The target is a thioesterase from Halorientalis.

Target sequence: MANDLPEGAPVMLRMSVEREHGYLSWLGVQMEDIAYGDAELTIPFDERFTDREAEPPTVHDGIVTTLIEQTTELAIRTTMPDPVNDRVDLLSTTVNFLEDAAHDLEATATVVDSGDGSAVAEATVESRDPQGTPVTVATGQGVFRTD

Starting binder: SIPSVRPLPVDKDGLGFDPKEIEKIMTMPSYNIYGKKLYLFRYKGKQYILVVDKDGNLELFEVIDEN

Folding the sequences together gives this model.
């Protein structure tokens, strides 16, 4: 449950992601849920984030990648002794793009492994296609330095 | 559930708090987020976040989680 974190950490993580980051704030990233080793972020659909040449317009892959990176980082932060201030620096990202997204993006991430100064989390991004059918947009992993 | 925040108005006379209380808040331990200092504190039964940016500008938020 979200109450597994130090008092104050959830709201400060929300401030970090939603208001203070700048780039994530511009994307409209929303922190939907966190628990020990788990995180959920969303990005509301916006035509600014789409390929203008696509018909119908779909969300750029770079936005999907950003969401995977941030959701996996957040999941790892929930396992850290000081979730807000401890080092969680991205080392690598792997993304498998499966379907185009035409609606809000919803990402969930779970920590897969951690130890000796590094951690790995996996994430899945869900949305709807241009016809409104639910789709898995992408899967991926983030590897982070934590020491 | 994760607490949400609501920005509070800041006018030219400050944040609506006694200036001495603001100084006291700024002596508390803080979170360092992107070069800003964030202070989580309670006042009259409510929880707040004071944000101090690199230039010393202040923002105030009410934490919505008590209900």
């Amino acid at each position: 449950m979200a109450n597994d974190l130090p008092e104050g950490a959830p709201v400060m993580l929300r401030m970090s992601v939603e208001r203070e980051h700048g780039y994530l704030s511009w994307l409209g990233v929303q922190m939907e849920d966190i628990a020990y080793g788990d995180a959920e972020l969303t990005i509301p659909f916006d035509e600014r984030f789409t390929d203008r040449e696509a018909e119908p317009p779909t969300v750029h892959d770079g936005i999907v990648t950003t969401l995977i990176e941030q959701t996996t980082e957040l999941a790892i932060r929930t396992t850290m002794p000081d979730p807000v201030n401890d080092r969680v620096d991205l080392l690598s990202t792997t993304v498998n793009f499966l379907e185009d997204a035409a609606h809000d993006l919803e990402a969930t991430a779970t920590v897969v492994d951690s130890g000796d100064g590094s951690a790995v989390a996996e994430a899945t991004v869900e949305s709807r296609d241009p016809q409104g059918t639910p789709v898995t947009v992408a899967t991926g992993q983030g590897v982070f330095r934590t020491d | 559930s994760i607490p949400s925040v609501r920005p509070l108005p800041v006018d030219k006379d400050g944040l609506g708090f006694d200036p001495k209380e603001i100084e006291k808040i700024m002596t508390m331990p803080s979170y360092n987020i992107y070069g800003k200092k964030l202070y989580l504190f309670r006042y009259k039964g409510k929880q707040y976040i004071l944000v101090v940016d690199k230039d010393g500008n202040l923002e105030l938020f009410e934490v919505i989680d008590e209900n």

All structures and outcomes here are computed predictions, and none has been tested by experiment.

## Mutant 1

Q: Binder Y31 rests against target M12 and V84, while L40 grazes target G8, V11 and M12. What do Y31→Q and L40→W do together?

A: The mutant is predicted to bind much worse than the start. Q31 keeps only V84, W40 meets target E7, G8 and M12, and binder L38 loses M12. Poorer coverage of that methionine may matter, but neither swap is isolated.

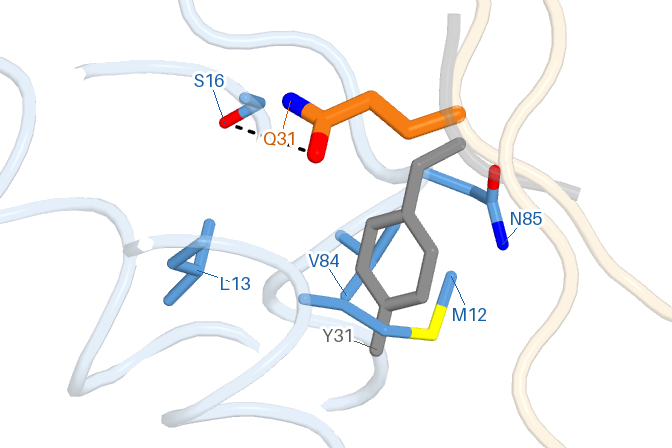
Y31→Q near target M12 and V84, with the old binder overlaid on the new pose, the old side chain gray, the new orange and target residues blue. Here and below, any dashes link polar atoms that lie close in one sampled model; the text follows the consensus of the predictions, so the two can differ.

## Mutant 2

Q: Binder S4 brushes target R14, and I33 lies against target S16, E20 and V84. How does S4→T with I33→M fare?

A: The pair is expected to enhance affinity and becomes the current lead. T4 settles against R14, M33 keeps S16 and E20 but leaves V84, and binder Y34 gains a hydrogen bond to S16. Flexible methionine may let its neighbor sit better, though threonine could also contribute.

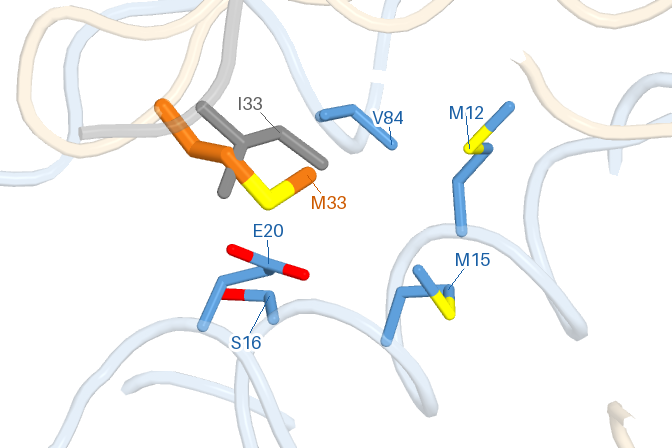
I33→M near target S16, E20 and V84.

## Mutant 3

Q: Binder M33 now touches target S16 and E20. What follows from M33→H?

A: This swap is predicted to be very harmful. H33 hydrogen-bonds to S16 and reaches target V84, but binder Y34 loses its S16 bond and E20 contact, and L38 leaves target M15. The rigid, polar ring probably disrupts its neighbors.

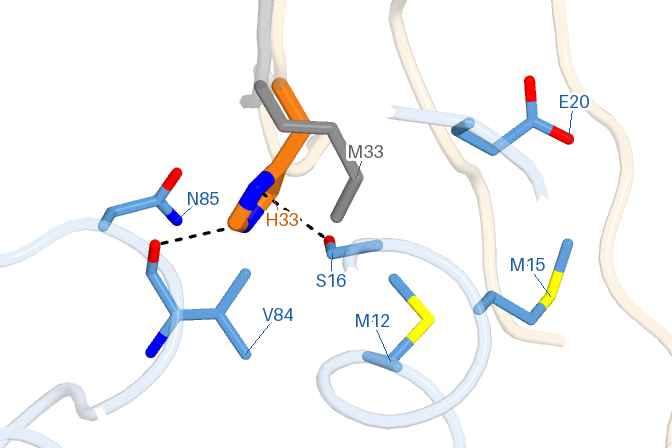
M33→H beside target S16, E20 and V84.

## Mutant 4

Q: Binder Y31 covers target M12 and V84. Loop residue Y34 hydrogen-bonds to target S16 and touches E20 and H21. What about Y31→P with Y34→H?

A: The result is a poorer predicted binder. P31 makes no lasting contact, H34 engages only E20, and binder K36 loses its salt bridge to E20. Proline may distort the second strand, where N32 loses a backbone bond to target N85, but either swap could be responsible.

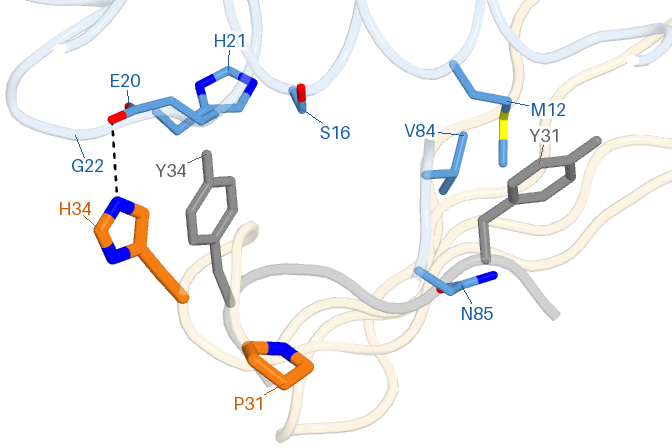
Y31→P and Y34→H with target M12, S16, E20, H21 and V84.

## Mutant 5

Q: Binder E59, on the fifth strand, sits near the similarly charged target E20. What does E59→R do?

A: The swap is predicted to be helpful, and joins T4 and M33 in the current lead. R59 forms a salt bridge with E20, while binder Y34 and K36 gain hydrogen bonds to the backbone of target S16 and E20, respectively. Turning repulsion into attraction likely explains the gain.

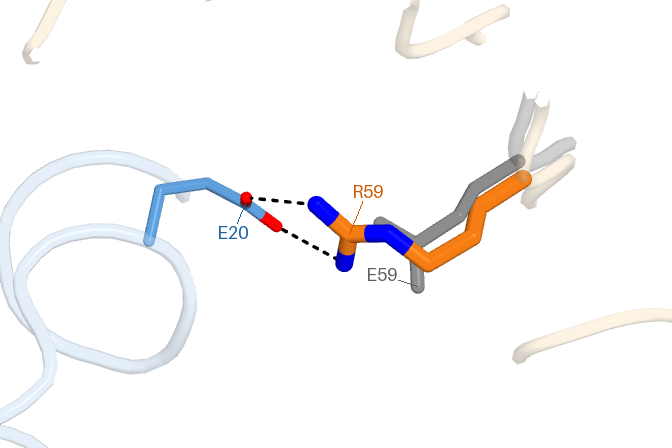
E59→R beside target E20.

## Mutant 6

Q: Binder Y31 spans target M12 and V84. What happens with Y31→N alone?

A: Predicted affinity falls sharply. N31 merely skims target H21, and binder S30 and N32 lose their backbone bonds to target N85. The large ring apparently holds this strand against a hydrophobic patch, which a small amide cannot do.

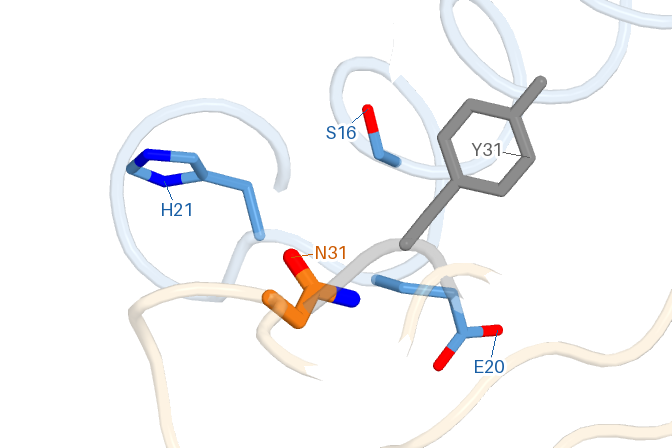
Y31→N near target S16, E20 and H21, with the old binder overlaid on the new pose.

## Mutant 7

Q: Binder Y31 contacts target M12 and V84, and V51 lightly touches target M15 and E20. How do Y31→T and V51→R fare?

A: Together they are predicted to be highly damaging. R51 makes a salt bridge with E20, but T31 retains only M12, and the backbone bonds to target N85 disappear again. The echo of mutant 6 points to the missing ring, though arginine's own effect is unknown.

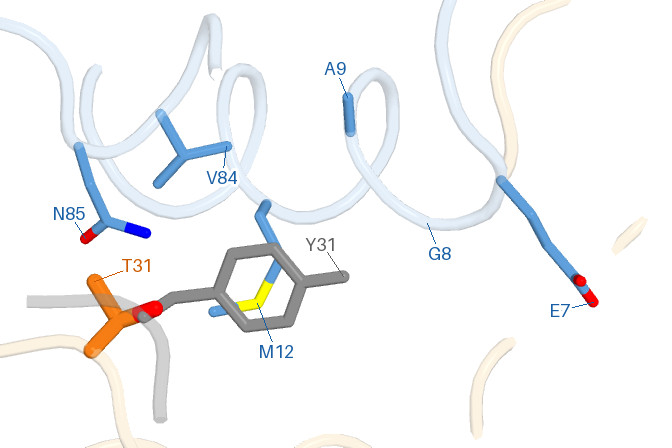
Y31→T near target M12, V84 and N85.

## Mutant 8

Q: Binder P3 touches target V11 and bonds through its backbone to R14. L38, on the third strand, meets target M12 and M15. What comes of P3→V with L38→G?

A: The mutant is expected to bind far worse. V3 preserves proline's contacts, but G38 hardly reaches M12, and binder I2 loses target P10, R14 and M31. Glycine probably leaves a hydrophobic gap, while valine may loosen the N-terminus.

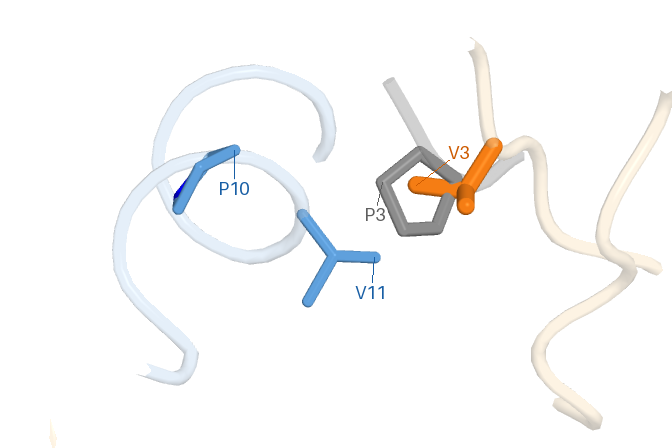
P3→V beside target P10 and V11.

## Mutant 9

Q: Binder K36 forms a salt bridge with target E20 and hydrogen-bonds to its backbone. What does K36→V do?

A: It is expected to reduce affinity greatly. V36 only grazes E20 and the binder repositions, losing its bonds to target N85 and Y31's contact with target M12. Lysine's reach and charge seem to fix the binder's placement.

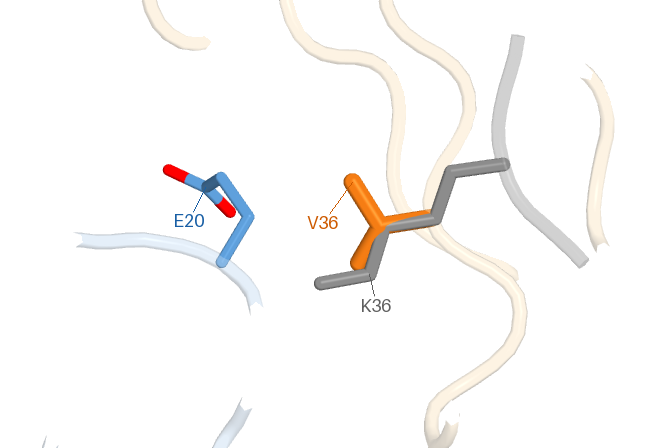
K36→V next to target E20.

## Mutant 10

Q: Binder I2 nestles among target P10, R14, M31 and D33, while F61 lies over target M15 and R19. What about I2→G with F61→L?

A: This is a much poorer predicted binder. G2 just brushes R14, L61 keeps only M15, and the binder moves, taking Y31 off target M12 and V84. Emptying isoleucine's niche is a plausible cause, although both side chains shrink.

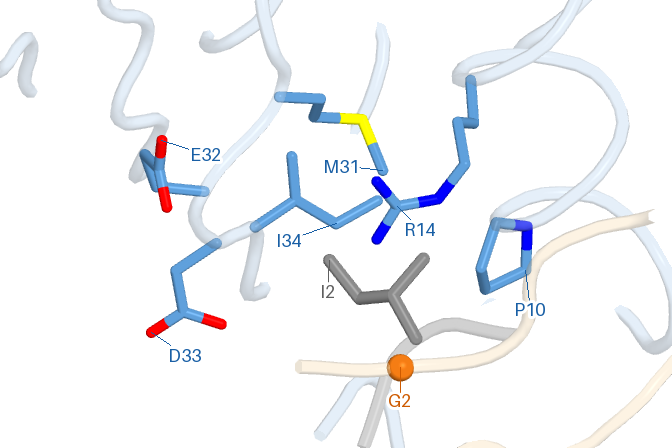
I2→G among target P10, R14, M31 and D33.

## Mutant 11

Q: Binder N32 makes a backbone bond to target N85, and I49, on the fourth strand, contacts target V11, M12 and M15. How do N32→M and I49→Y fare?

A: The pair is predicted to be severely harmful. No reliable binding arrangement emerges, so contacts cannot explain the result. Tyrosine may be too bulky against the target helix, but that is conjecture.

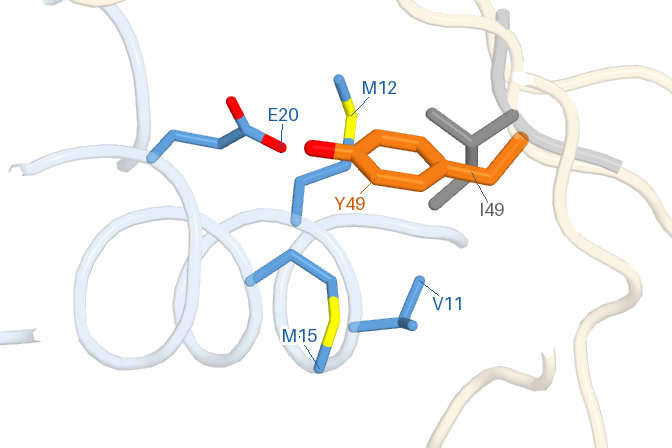
I49→Y near target V11, M12 and M15.

## Mutant 12

Q: Binder Y31 sits on target M12 and V84. What is the effect of Y31→K?

A: Binding is predicted to be far worse. The binder slides, K31 ends up near the positive target R77, and the bonds to target N85 vanish. Since neutral asparagine also fared badly, losing the ring probably matters more than repulsion.

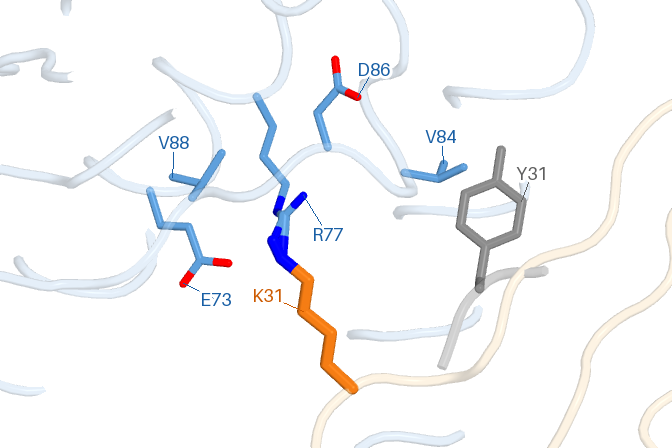
Y31→K near target R77 and V84, with the old binder overlaid on the new pose.

## Mutant 13

Q: Binder R59 pairs with target E20, and F61 touches target M15 and R19. What follows from R59→I with F61→L?

A: These swaps are expected to reduce affinity. L61 keeps both partners, but I59 has no consistent contact, and binder K36 loses its bond to the E20 backbone. The missing salt bridge is the likelier cause, in keeping with mutant 5.

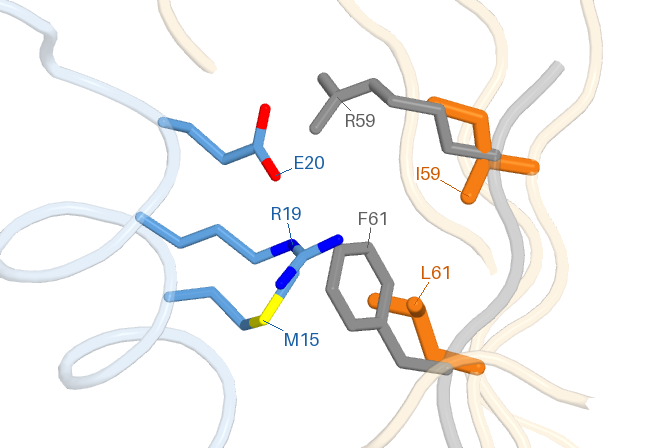
R59→I and F61→L with target M15, R19 and E20.

## Mutant 14

Q: Binder M33 meets target S16 and E20, and L38 meets target M12 and M15. What do M33→I and L38→A do?

A: The mutant is predicted to bind worse. I33 keeps methionine's partners, A38 reaches only M12, and binder Y34 loses its bond to the S16 backbone. Alanine seems too short to cover both target methionines, though restoring isoleucine may also cost something.

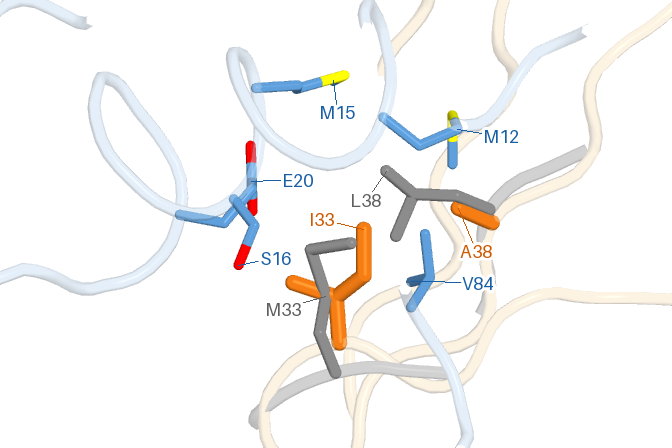
M33→I and L38→A near target M12, M15, S16 and E20.

## Mutant 15

Q: Binder Y34 hydrogen-bonds to the side chain and backbone of target S16 and leans on E20 and H21. How does Y34→D fare?

A: The swap is predicted to be very damaging. D34 makes only glancing contact with target E20, H21 and G22, and the S16 bonds are gone. Aspartate lacks tyrosine's reach and surface, and its charge probably suits the neighborhood of E20 poorly.

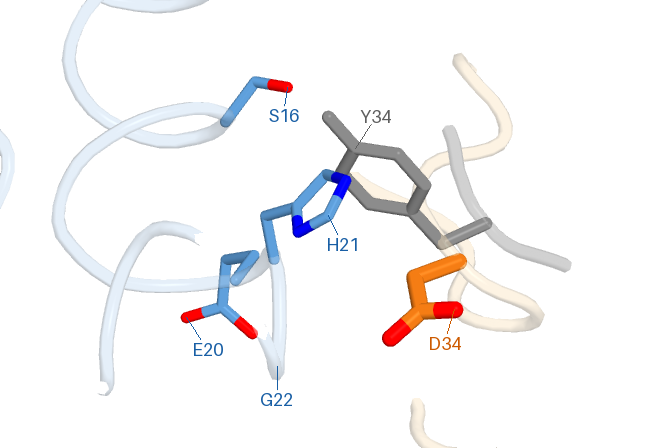
Y34→D beside target S16, E20, H21 and G22.

## Mutant 16

Q: Binder I2 touches target P10, R14, M31 and D33, and V5 touches target M15 and R19. What about I2→F with V5→Y?

A: Expected affinity drops steeply. F2 adds target E32, and Y5 meets target V11, R14 and M15 and hydrogen-bonds to E18. However, binder Y34 loses contact with target S16, and R59 nears the positive target R19. The added bulk may lever the binder out of place.

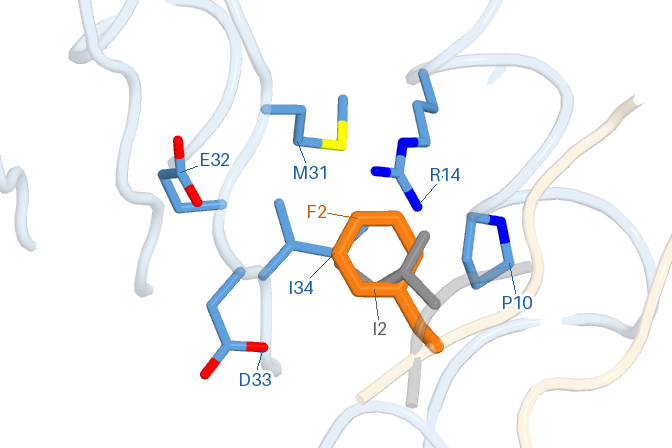
I2→F among target P10, R14, M31, E32 and D33.

## Mutant 17

Q: Binder P3 touches target V11 and makes a backbone bond to R14, while M33 lies along target S16 and E20. What comes of P3→D with M33→S?

A: The outcome is a far poorer predicted binder. D3 keeps V11 but loses the R14 bond. S33 hydrogen-bonds to S16 while binder Y34 stops doing so. As with histidine, a polar residue at 33 may displace tyrosine's bonds, though aspartate could share the blame.

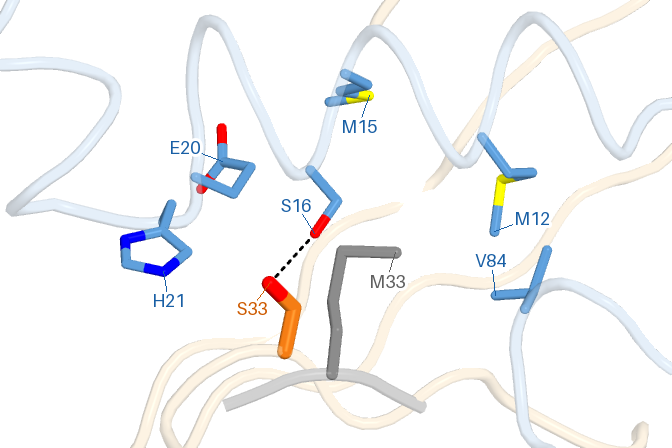
M33→S near target S16 and E20.

## Mutant 18

Q: Binder K36 holds target E20 by a salt bridge and a hydrogen bond, and L40 skims target G8 and M12. How do K36→Q and L40→G fare?

A: They are predicted to be strongly harmful. Q36 hydrogen-bonds to E20 without the salt bridge, G40 scarcely reaches M12, and binder S30 loses its bond to target N85. Lost charge fits mutant 9, but glycine may also destabilize the strand.

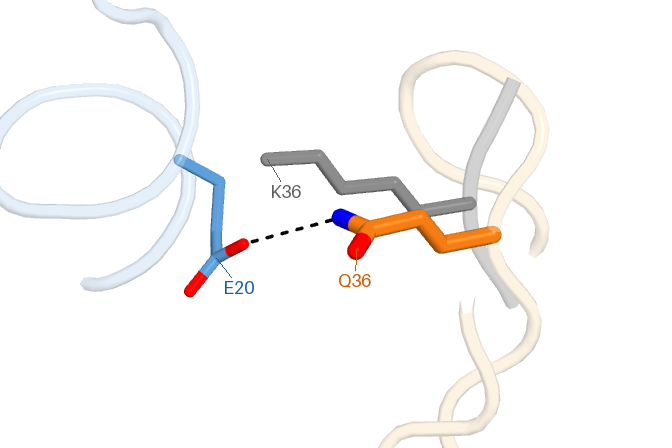
K36→Q beside target E20.

## What the predictions favor

The best design overall is mutant 5, carrying S4→T, I33→M and E59→R. It is predicted to bind far better than the start, with a confidently modelled interface.

Final binder: SIPTVRPLPVDKDGLGFDPKEIEKIMTMPSYNMYGKKLYLFRYKGKQYILVVDKDGNLRLFEVIDEN

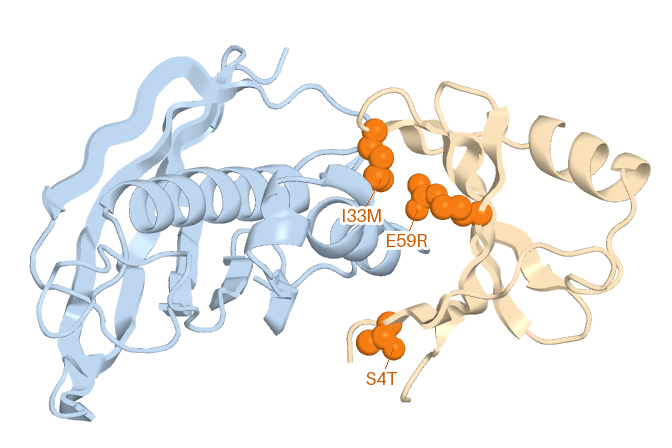
The final complex, with the target pale blue, the binder pale orange and side chains that differ from the start as orange spheres.

The predictions favor positive charge around target E20, supplied by binder K36 and R59. Binder D53 remains near that glutamate and was never varied. They also favor tyrosine at binder 31, covering target M12 and V84 beside the backbone bonds to N85, and at 34, bonding to target S16. Between them, methionine at 33 does better than histidine.

The target's helical V11, M12 and M15 appear to want hydrophobic partners such as binder L38, I49 and F61, with mid-sized I2, P3 and V5 at the N-terminus, although these positions were only changed in pairs. The predictions argue against hollowing out or overfilling those sites, putting acids near target E20, and trading either tyrosine for a smaller or charged side chain.